# Designing a minibinder against a tyrosine recombinase

The surface this binder covers is a helical patch of small and hydrophobic side chains, bordered by histidines and by loops bearing positive charges. It belongs to a tyrosine-type recombinase/integrase from Actinomycetes.

Target: MLEEAVRDGLIQINPAKNRAKRSLNRNAFRGQSAEHASPRAHAIPDIKTPNRLARACGKVHQSYSDFLMLAALLAARSSEVSGLQVGDVDFDKNLVMIRRQVFPGKGGLVTKPTKSRKERRVPILEPLRPVLERLTDGKEPADSLLGGPKGGYLTTATVRDATNWDGVVAKLGLPDLTRHGLRHTGATWMADAGIPLHVLQDILGHASMETTRGYLHPDDRHLASAAEQANAFLSAAGQRKHTRRSSPATRGL

Starting binder, 64 residues: SLEILDVYPVQKENGREAYFFFLEDDIILMYKEGDDVENFVIDPDIVISEDDVERMLELIRKNF

Backbone model:
Amino acid sequence: MLEEAVRDGLIQINPAKNRAKRSLNRNAFRGQSAEHASPRAHAIPDIKTPNRLARACGKVHQSYSDFLMLAALLAARSSEVSGLQVGDVDFDKNLVMIRRQVFPGKGGLVTKPTKSRKERRVPILEPLRPVLERLTDGKEPADSLLGGPKGGYLTTATVRDATNWDGVVAKLGLPDLTRHGLRHTGATWMADAGIPLHVLQDILGHASMETTRGYLHPDDRHLASAAEQANAFLSAAGQRKHTRRSSPATRGL
Amino acid sequence: SLEILDVYPVQKENGREAYFFFLEDDIILMYKEGDDVENFVIDPDIVISEDDVERMLELIRKNF
């Protein structure tokens, strides 16, 4: 059903329209001002700019383009893309399984489970399918999906160094964009495409968290997680709430 | 406190709004209704302070 009455009061919040006009500083695409202290742009809502970026990096080697396309089209962390294996791709179910990270550590590359969820499934978007077909062809399931020109793992640092990343993004008017911005870009594309937010939540590997007891110091994050669960339990125990607010505004959070 | 790099509106539906907030290496999805923040969808190891929420709300006001 067309929500015409809702549209009249909320047209500026339509993500497709507002994204084009509001979510980016339009001057960032014109780029050439004497001072480029514009707000940092860490996601690319424009469909053309990621293609330009991938094409520029692909001129050095195709694997760098493939790395960026995977990060964006899976909305995956760069370390998760580095850790993809051929067997993670299921063409029959149209899914990629994200189950590990690869990143530099002491003594070389380190493979670990994904950060907040052990595994998640991401649908294969049509533009990614031919990339995945090429990257899996003739390979065994345990083979790395991506390899650099010399066959090694690709990492965000490898891509940065090999492609002159800072120069490329500066020319595109996005001097603060890092490889992590490709995940941000993919997430915005999926939201704009109308993927339901609960599905997008699963694609990103996130869990829901409510604001029930106010806010905490960053230094106590592990204690905050434990306290959050305890507070939820105590509230569910049904005790009479006795507020002692000194100002009117703080209860609503 | 969190370094919040950008905000992106992702939904408005039945008076409920949703926004991405981009961190360096992660994304926060915030749900709100009017001035009330309902929920965050994030990595559970991320801590959001009261100051962070005020900065998020200010970013929304500045851009929308």
């Amino acid at each position: 059903m067309l929500e015409e009455a809702v549209r009249d009061g909320l047209i500026q919040i339509n993500p497709a329209k507002n994204r084009a006009k509001r979510s980016l500083n339009r001057n960032a695409f014109r780029g050439q001002s004497a001072e480029h202290a514009s707000p940092r742009a860490h996601a690319i809502p424009d469909i053309k700019t990621p293609n330009r970026l991938a094409r520029a990096c692909g001129k050095v080697h195709q694997s760098y383009s493939d790395f960026l396309m995977l990060a964006a089209l899976l909305a995956a962390r760069s370390s998760e893309v580095s850790g993809l294996q051929v067997g993670d791709v299921d063409f029959d179910k149209n899914l990629v399984m994200i189950r590990r990270q690869v990143f530099p550590g002491k003594g070389g590359l380190v493979t670990k489970p994904t950060k907040s969820r052990k595994e998640r499934r991401v649908p294969i978007l049509e533009p990614l399918r031919p990339v995945l077909e090429r990257l899996t062809d003739g390979k065994e399931p345990a083979d790395s999906l991506l390899g650099g020109p010399k066959g090694g793992y690709l990492t965000t640092a490898t891509v940065r160094d090999a492609t002159n990343w800072d120069g490329v993004v500066a020319k595109l008017g996005l001097p603060d964009l890092t490889r992590h911005g490709l995940r941000h870009t993919g997430a915005t594309w999926m939201a704009d495409a109308g993927i339901p937010l609960h599905v997008l939540q699963d694609i990103l590997g996130h869990a829901s968290m409510e604001t029930t007891r106010g806010y905490l110091h960053p230094d106590d994050r592990h204690l905050a997680s434990a306290a959050e669960q305890a507070n939820a339990f105590l509230s569910a125990a049904g005790q009479r709430k006795h507020t002692r607010r000194s100002s009117p505004a703080t209860r609503g959070l | 406190s969190l370094e919040i790099l950008d905000v992106y509106p992702v939904q408005k539906e039945n008076g409920r709004e949703a926004y991405f907030f981009f961190l360096e290496d992660d994304i926060i999805l915030m749900y709100k209704e009017g001035d009330d923040v309902e929920n965050f969808v994030i990595d559970p190891d991320i801590v959001i302070s009261e100051d962070d929420v005020e900065r998020m709300l200010e970013l929304i006001r500045k851009n929308f």

The binder's strands lie against target A187, T188, A191, L197 and L200, while its loops approach R77, R183 and the stretch from H206 to M209. All structures and effects here come from a model's assessment of the interface, with nothing measured. Each variant is built on the incumbent, the best design so far, and compared with it. Edits always refer to the binder.

## F20V

The predicted effect of F20V is strongly negative. Binder F20, on the second strand, rests against target A187, A191 and L200. Valine is probably too short to fill that space, and the model cannot place the variant reliably.

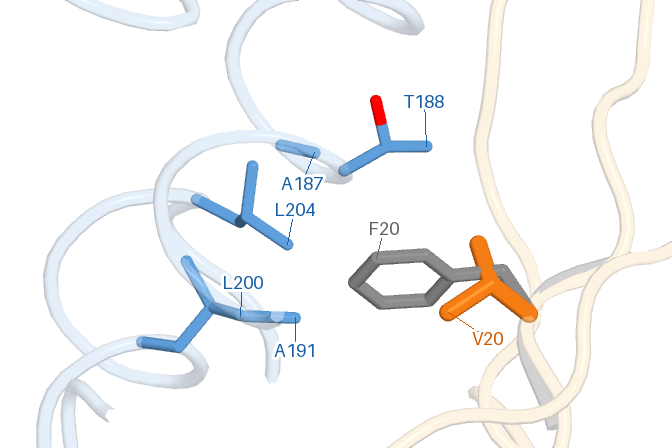
F20V near target A187, A191 and L200, with the old side chain gray, the new one orange and target residues blue. The close-ups each come from a single predicted structure, whose polar contacts are dashed; a bond that most other predictions lack is treated as absent in the text.

## A18V + D26Y + E38D + D45R

This variant is less likely to bind, by the model, and its placement is uncertain. Binder D26 forms salt bridges from its loop to target R77 and R183, which neutral tyrosine cannot do. The other positions make little or no contact, so D26Y is the main suspect, though it is not isolated.

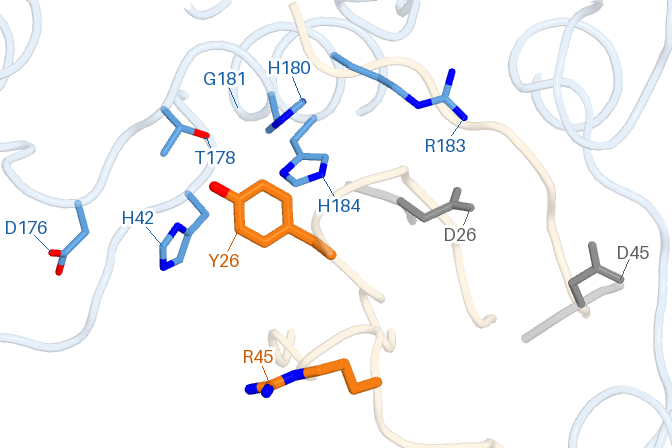
D26Y and D45R near target H180, R183 and H184.

## I42D

I42D has a large negative predicted effect. Binder loop residue I42 lies against target M209 and pairs its backbone with A207. In this arrangement, a charge may be a poor substitute for hydrophobic contact, and no dependable complex emerges.

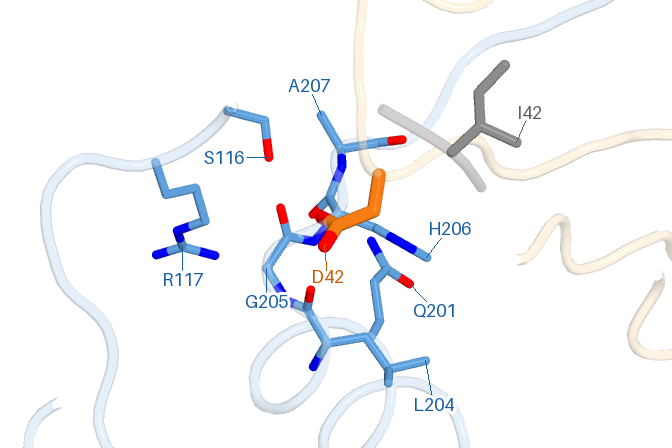
I42D beside target L204, G205, H206 and A207.

## Y8D + F40V

By the model, this pair makes binding far less likely, leaving no trustworthy pose. On the first strand, binder Y8 covers target T188 and hydrogen-bonds to D192; aspartate would lose the ring and face a like charge. Binder F40 pairs with target M209 through backbone atoms, which valine retains, so Y8D seems the likelier cause.

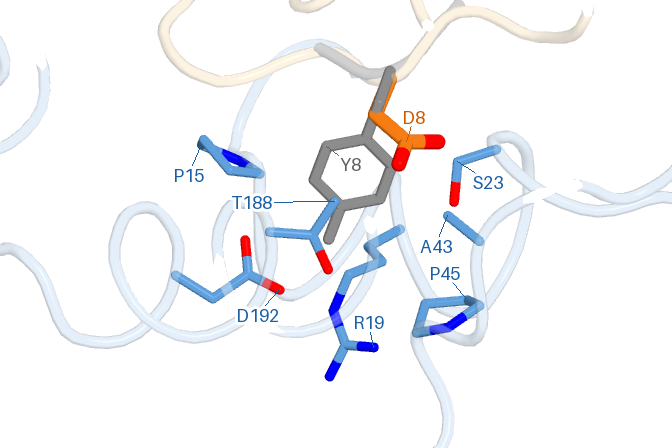
Y8D near target T188 and D192.

## F22L

The predicted effect is sharply negative for F22L. Binder F22, on the second strand, sits against target H184 and T188. Leucine is also hydrophobic, yet the model loses the pose, suggesting that the ring's size or flatness matters.

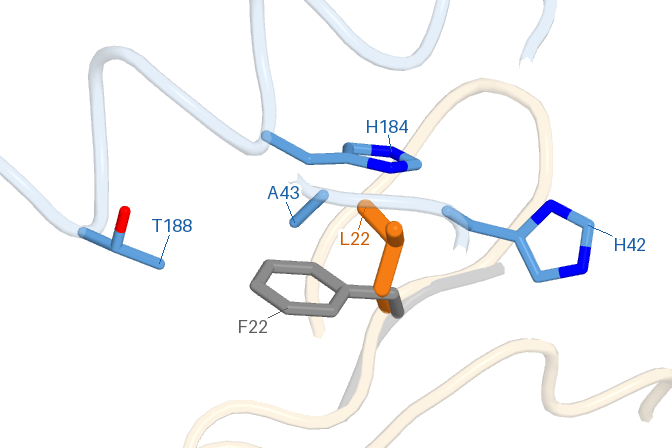
F22L beside target H184 and T188.

## E24V

With E24V, the binder is much less likely to bind, by the model, and has no settled position. Binder E24 only grazes target H180 and H184, so its contacts do not explain the result. Branched valine may suit this loop poorly.

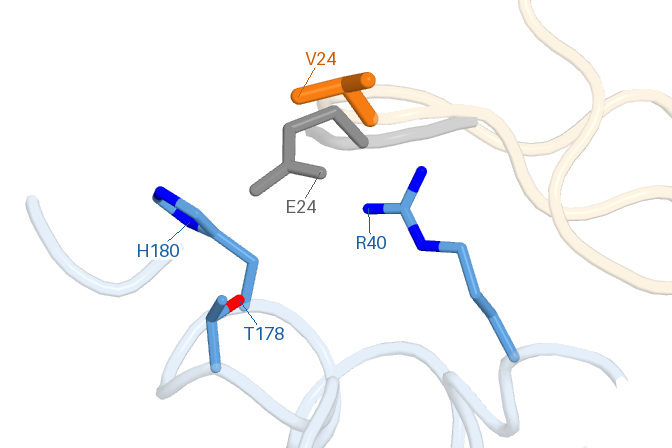
E24V near target R40, T178 and H180.

## P9R + V10I

Together these edits have a positive predicted effect, and the binder takes a different pose. Neither proline nor arginine at binder position 9 holds a steady contact here, while I10 meets target A191 and L197 just as V10 does. Isoleucine may fill the patch better, or removing proline may regularize the first strand. Both edits enter the incumbent.

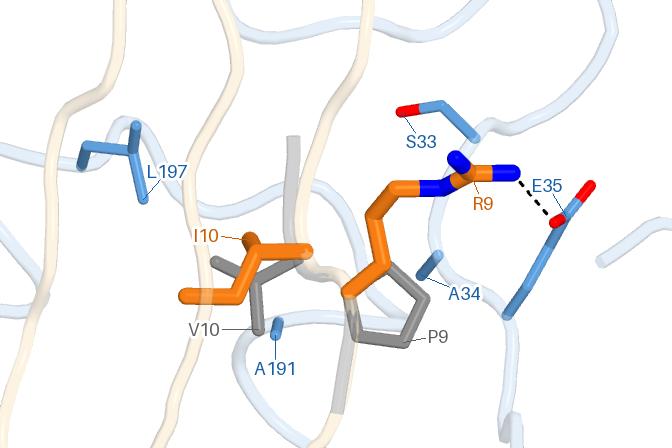
V10I and P9R, with target A191, L197 and S33 to E35.

## D26S

D26S makes binding far less likely, by the model. In the new incumbent, binder D26 still forms a salt bridge with target R77. Serine is short and uncharged, and the pose becomes unreliable. Like the earlier tyrosine variant, this suggests a need for negative charge here.

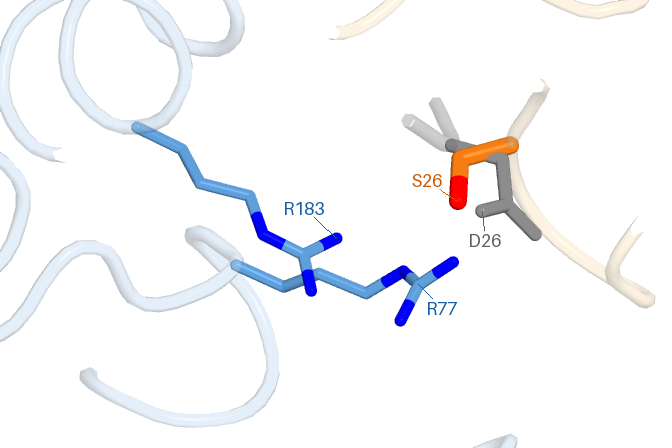
D26S near target R77 and R183.

## D6E + E24Y + I28N + D36N

The predicted effect of this set is heavily negative, with no credible docking. Binder E24 now leans on target H180, while D6 and I28 make only glancing contacts and D36 no steady one. Losing E24 again may matter, as may placing polar asparagine in the third strand, but the causes cannot be separated.

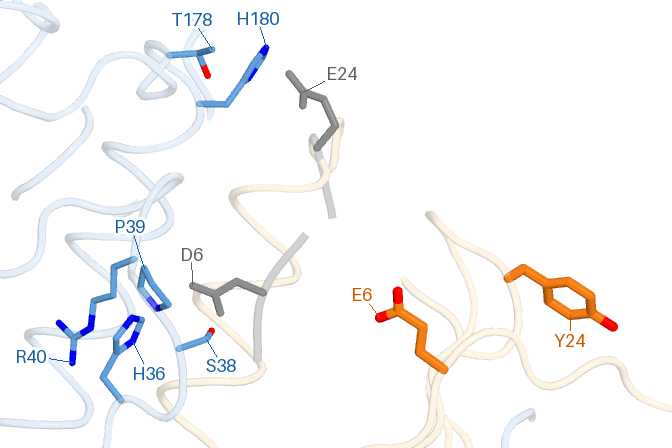
E24Y and D6E, with target P39, R40 and H180.

## I10V + Y31V + P44D + I48F

This combination is less likely to bind, by the model. Binder position 10 loses target L197, and valine at 31, on the third strand, loses tyrosine's packing and hydrogen bond with target Q201. Binder D44 remains peripheral, while F48 gains target M209. As the pose shifts, binder D25 also loses its bonds to target R77. These losses apparently outweigh the new packing.

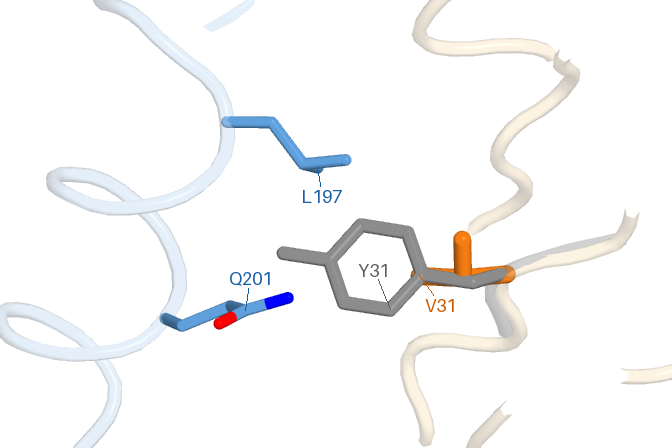
Y31V beside target L197 and Q201.

## Q11K

For Q11K, the predicted effect is large and negative. Binder Q11, on the first strand, brushes target L197, whereas lysine has no lasting contact and the binder docks differently. So slight a contact hardly explains the drop, though added positive charge may be unwelcome at this spot.

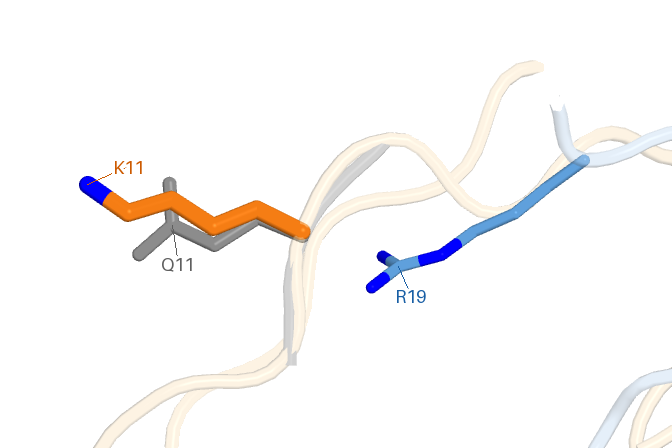
Q11K with target R19.

## V41S + I42D + I48V + N63Y

The predicted effect of these edits is positive. Binder I42 lies along target L204 to H206 in the incumbent. With a shift in pose, D42 forms salt bridges to target R77 and R183 and a backbone hydrogen bond to S116, despite the like charge of E80 nearby. Binder Y63, in the helix, gains target N25, and binder D26 gains a salt bridge to K115. Positions 41 and 48 make little or no contact.

I42D alone was strongly unfavorable in the starting design, so its value probably depends on the pose and accompanying edits. The whole set is carried forward.

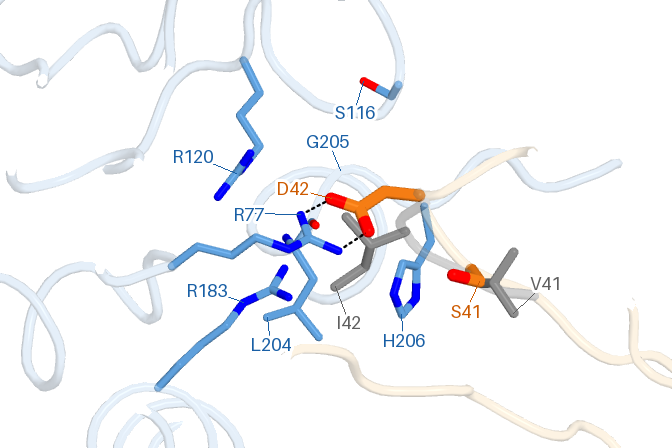
I42D and V41S near target R77, S116, R183 and H206.

## P44A + Y63D

Binding becomes far less likely with this pair, by the model, and the pose is unresolved. Binder Y63 gives up its ring against target N25. Binder P44 only skims target K115 and S116, but its rigidity may support the loop carrying D42. Either loss could be responsible.

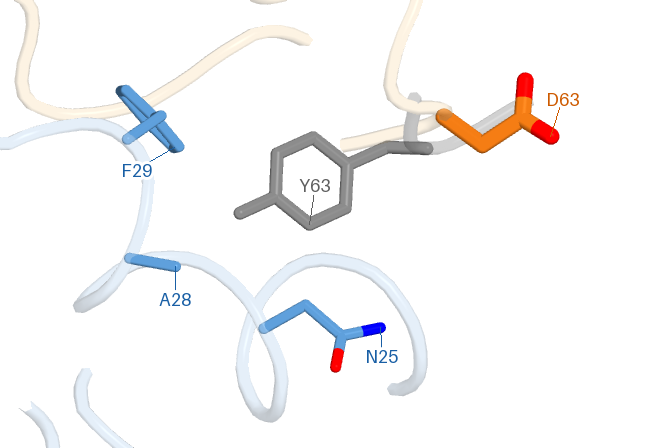
Y63D near target N25, A28 and F29.

## N39F

N39F is more likely to bind, by the model. In the incumbent, binder N39 on the fourth strand has no stable contact. After a shift in pose, F39 lies against target M209 and hydrogen-bonds to it backbone to backbone. The ring plausibly holds the strand in place against methionine's nonpolar side chain. The edit joins the incumbent.

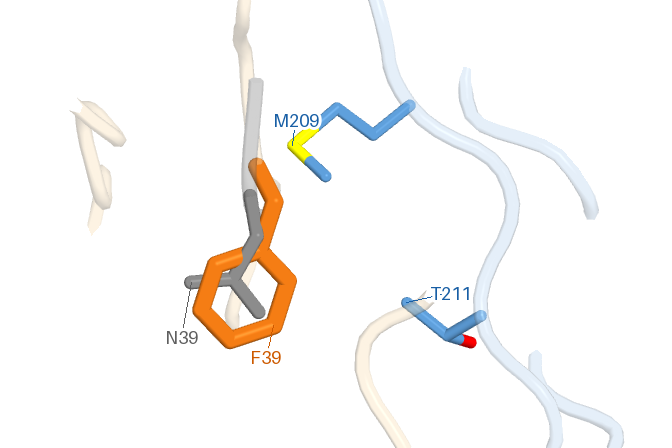
N39F beside target M209 and T211.

## V48Y

V48Y has a negative predicted effect. Binder loop residue V48 now also touches target M209, but tyrosine does not. The pose moves and binder F39 loses both its packing and its hydrogen bond there, suggesting that tyrosine disturbs the cluster around the methionine.

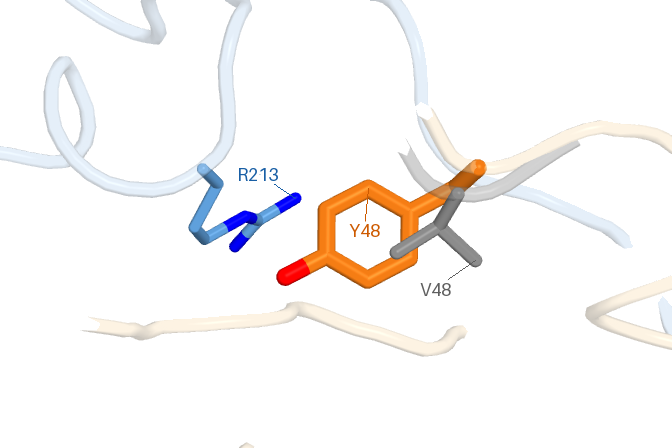
V48Y with target R213.

## F20Y + E24M + I28W + I46L

By the model, this variant is much less likely to bind and cannot be positioned with confidence. F20Y adds a hydroxyl against nonpolar target A187, L200 and L204. E24M removes the acid beside target H180, I28W adds bulk near H206, and I46L reshapes a contact with M209. Any of these could contribute.

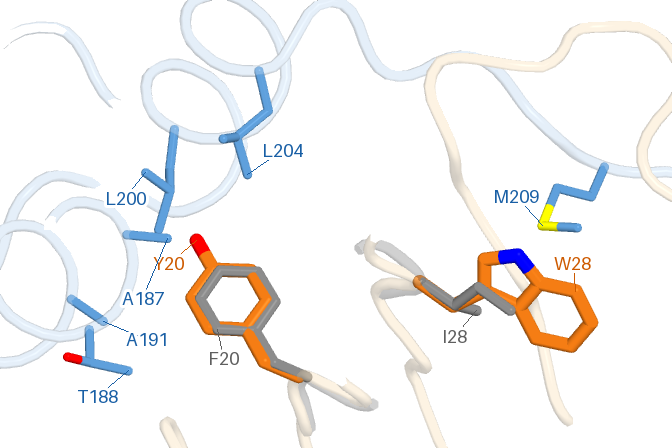
F20Y and I28W near target A187, L200, L204 and M209.

## The best design

The overall best carries P9R + V10I + N39F + V41S + I42D + I48V + N63Y. It is far more likely to bind than the start, by the model, and its interface is predicted with confidence.

Final binder: SLEILDVYRIQKENGREAYFFFLEDDIILMYKEGDDVEFFSDDPDIVVSEDDVERMLELIRKYF

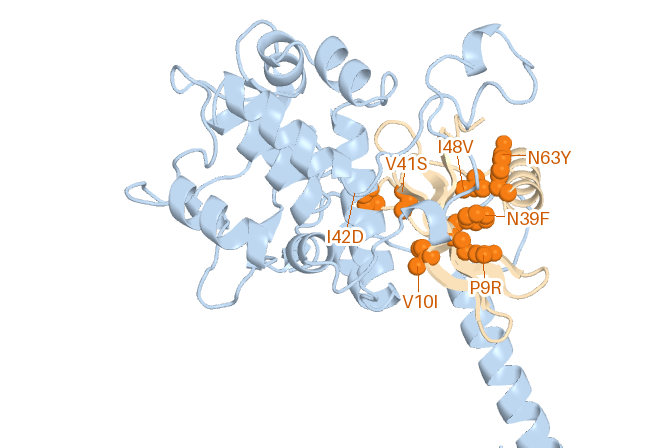
The final complex, with the target pale blue, the binder pale orange and side chains that differ from the start as orange spheres.

## What this target wants

Over the helical patch, the predictions favor phenylalanine at binder positions 20 and 22, with I10 against target A191 and L197. Tyrosines at binder 8 and 31 combine packing with hydrogen bonds to target D192 and Q201, though neither is tested alone.

Facing target R77, K115 and R183, they favor acidic loops: binder D25, D26 and, in the final pose, D42. Around target M209, they favor F39 supported by the compact hydrophobic side chains of binder I46 and V48.

The predictions argue against shrinking the central aromatic residues, neutralizing D26, or placing lysine at 11 or tyrosine at 48. Binder E24 is also best kept, since every variant replacing it fares far worse despite its modest contacts.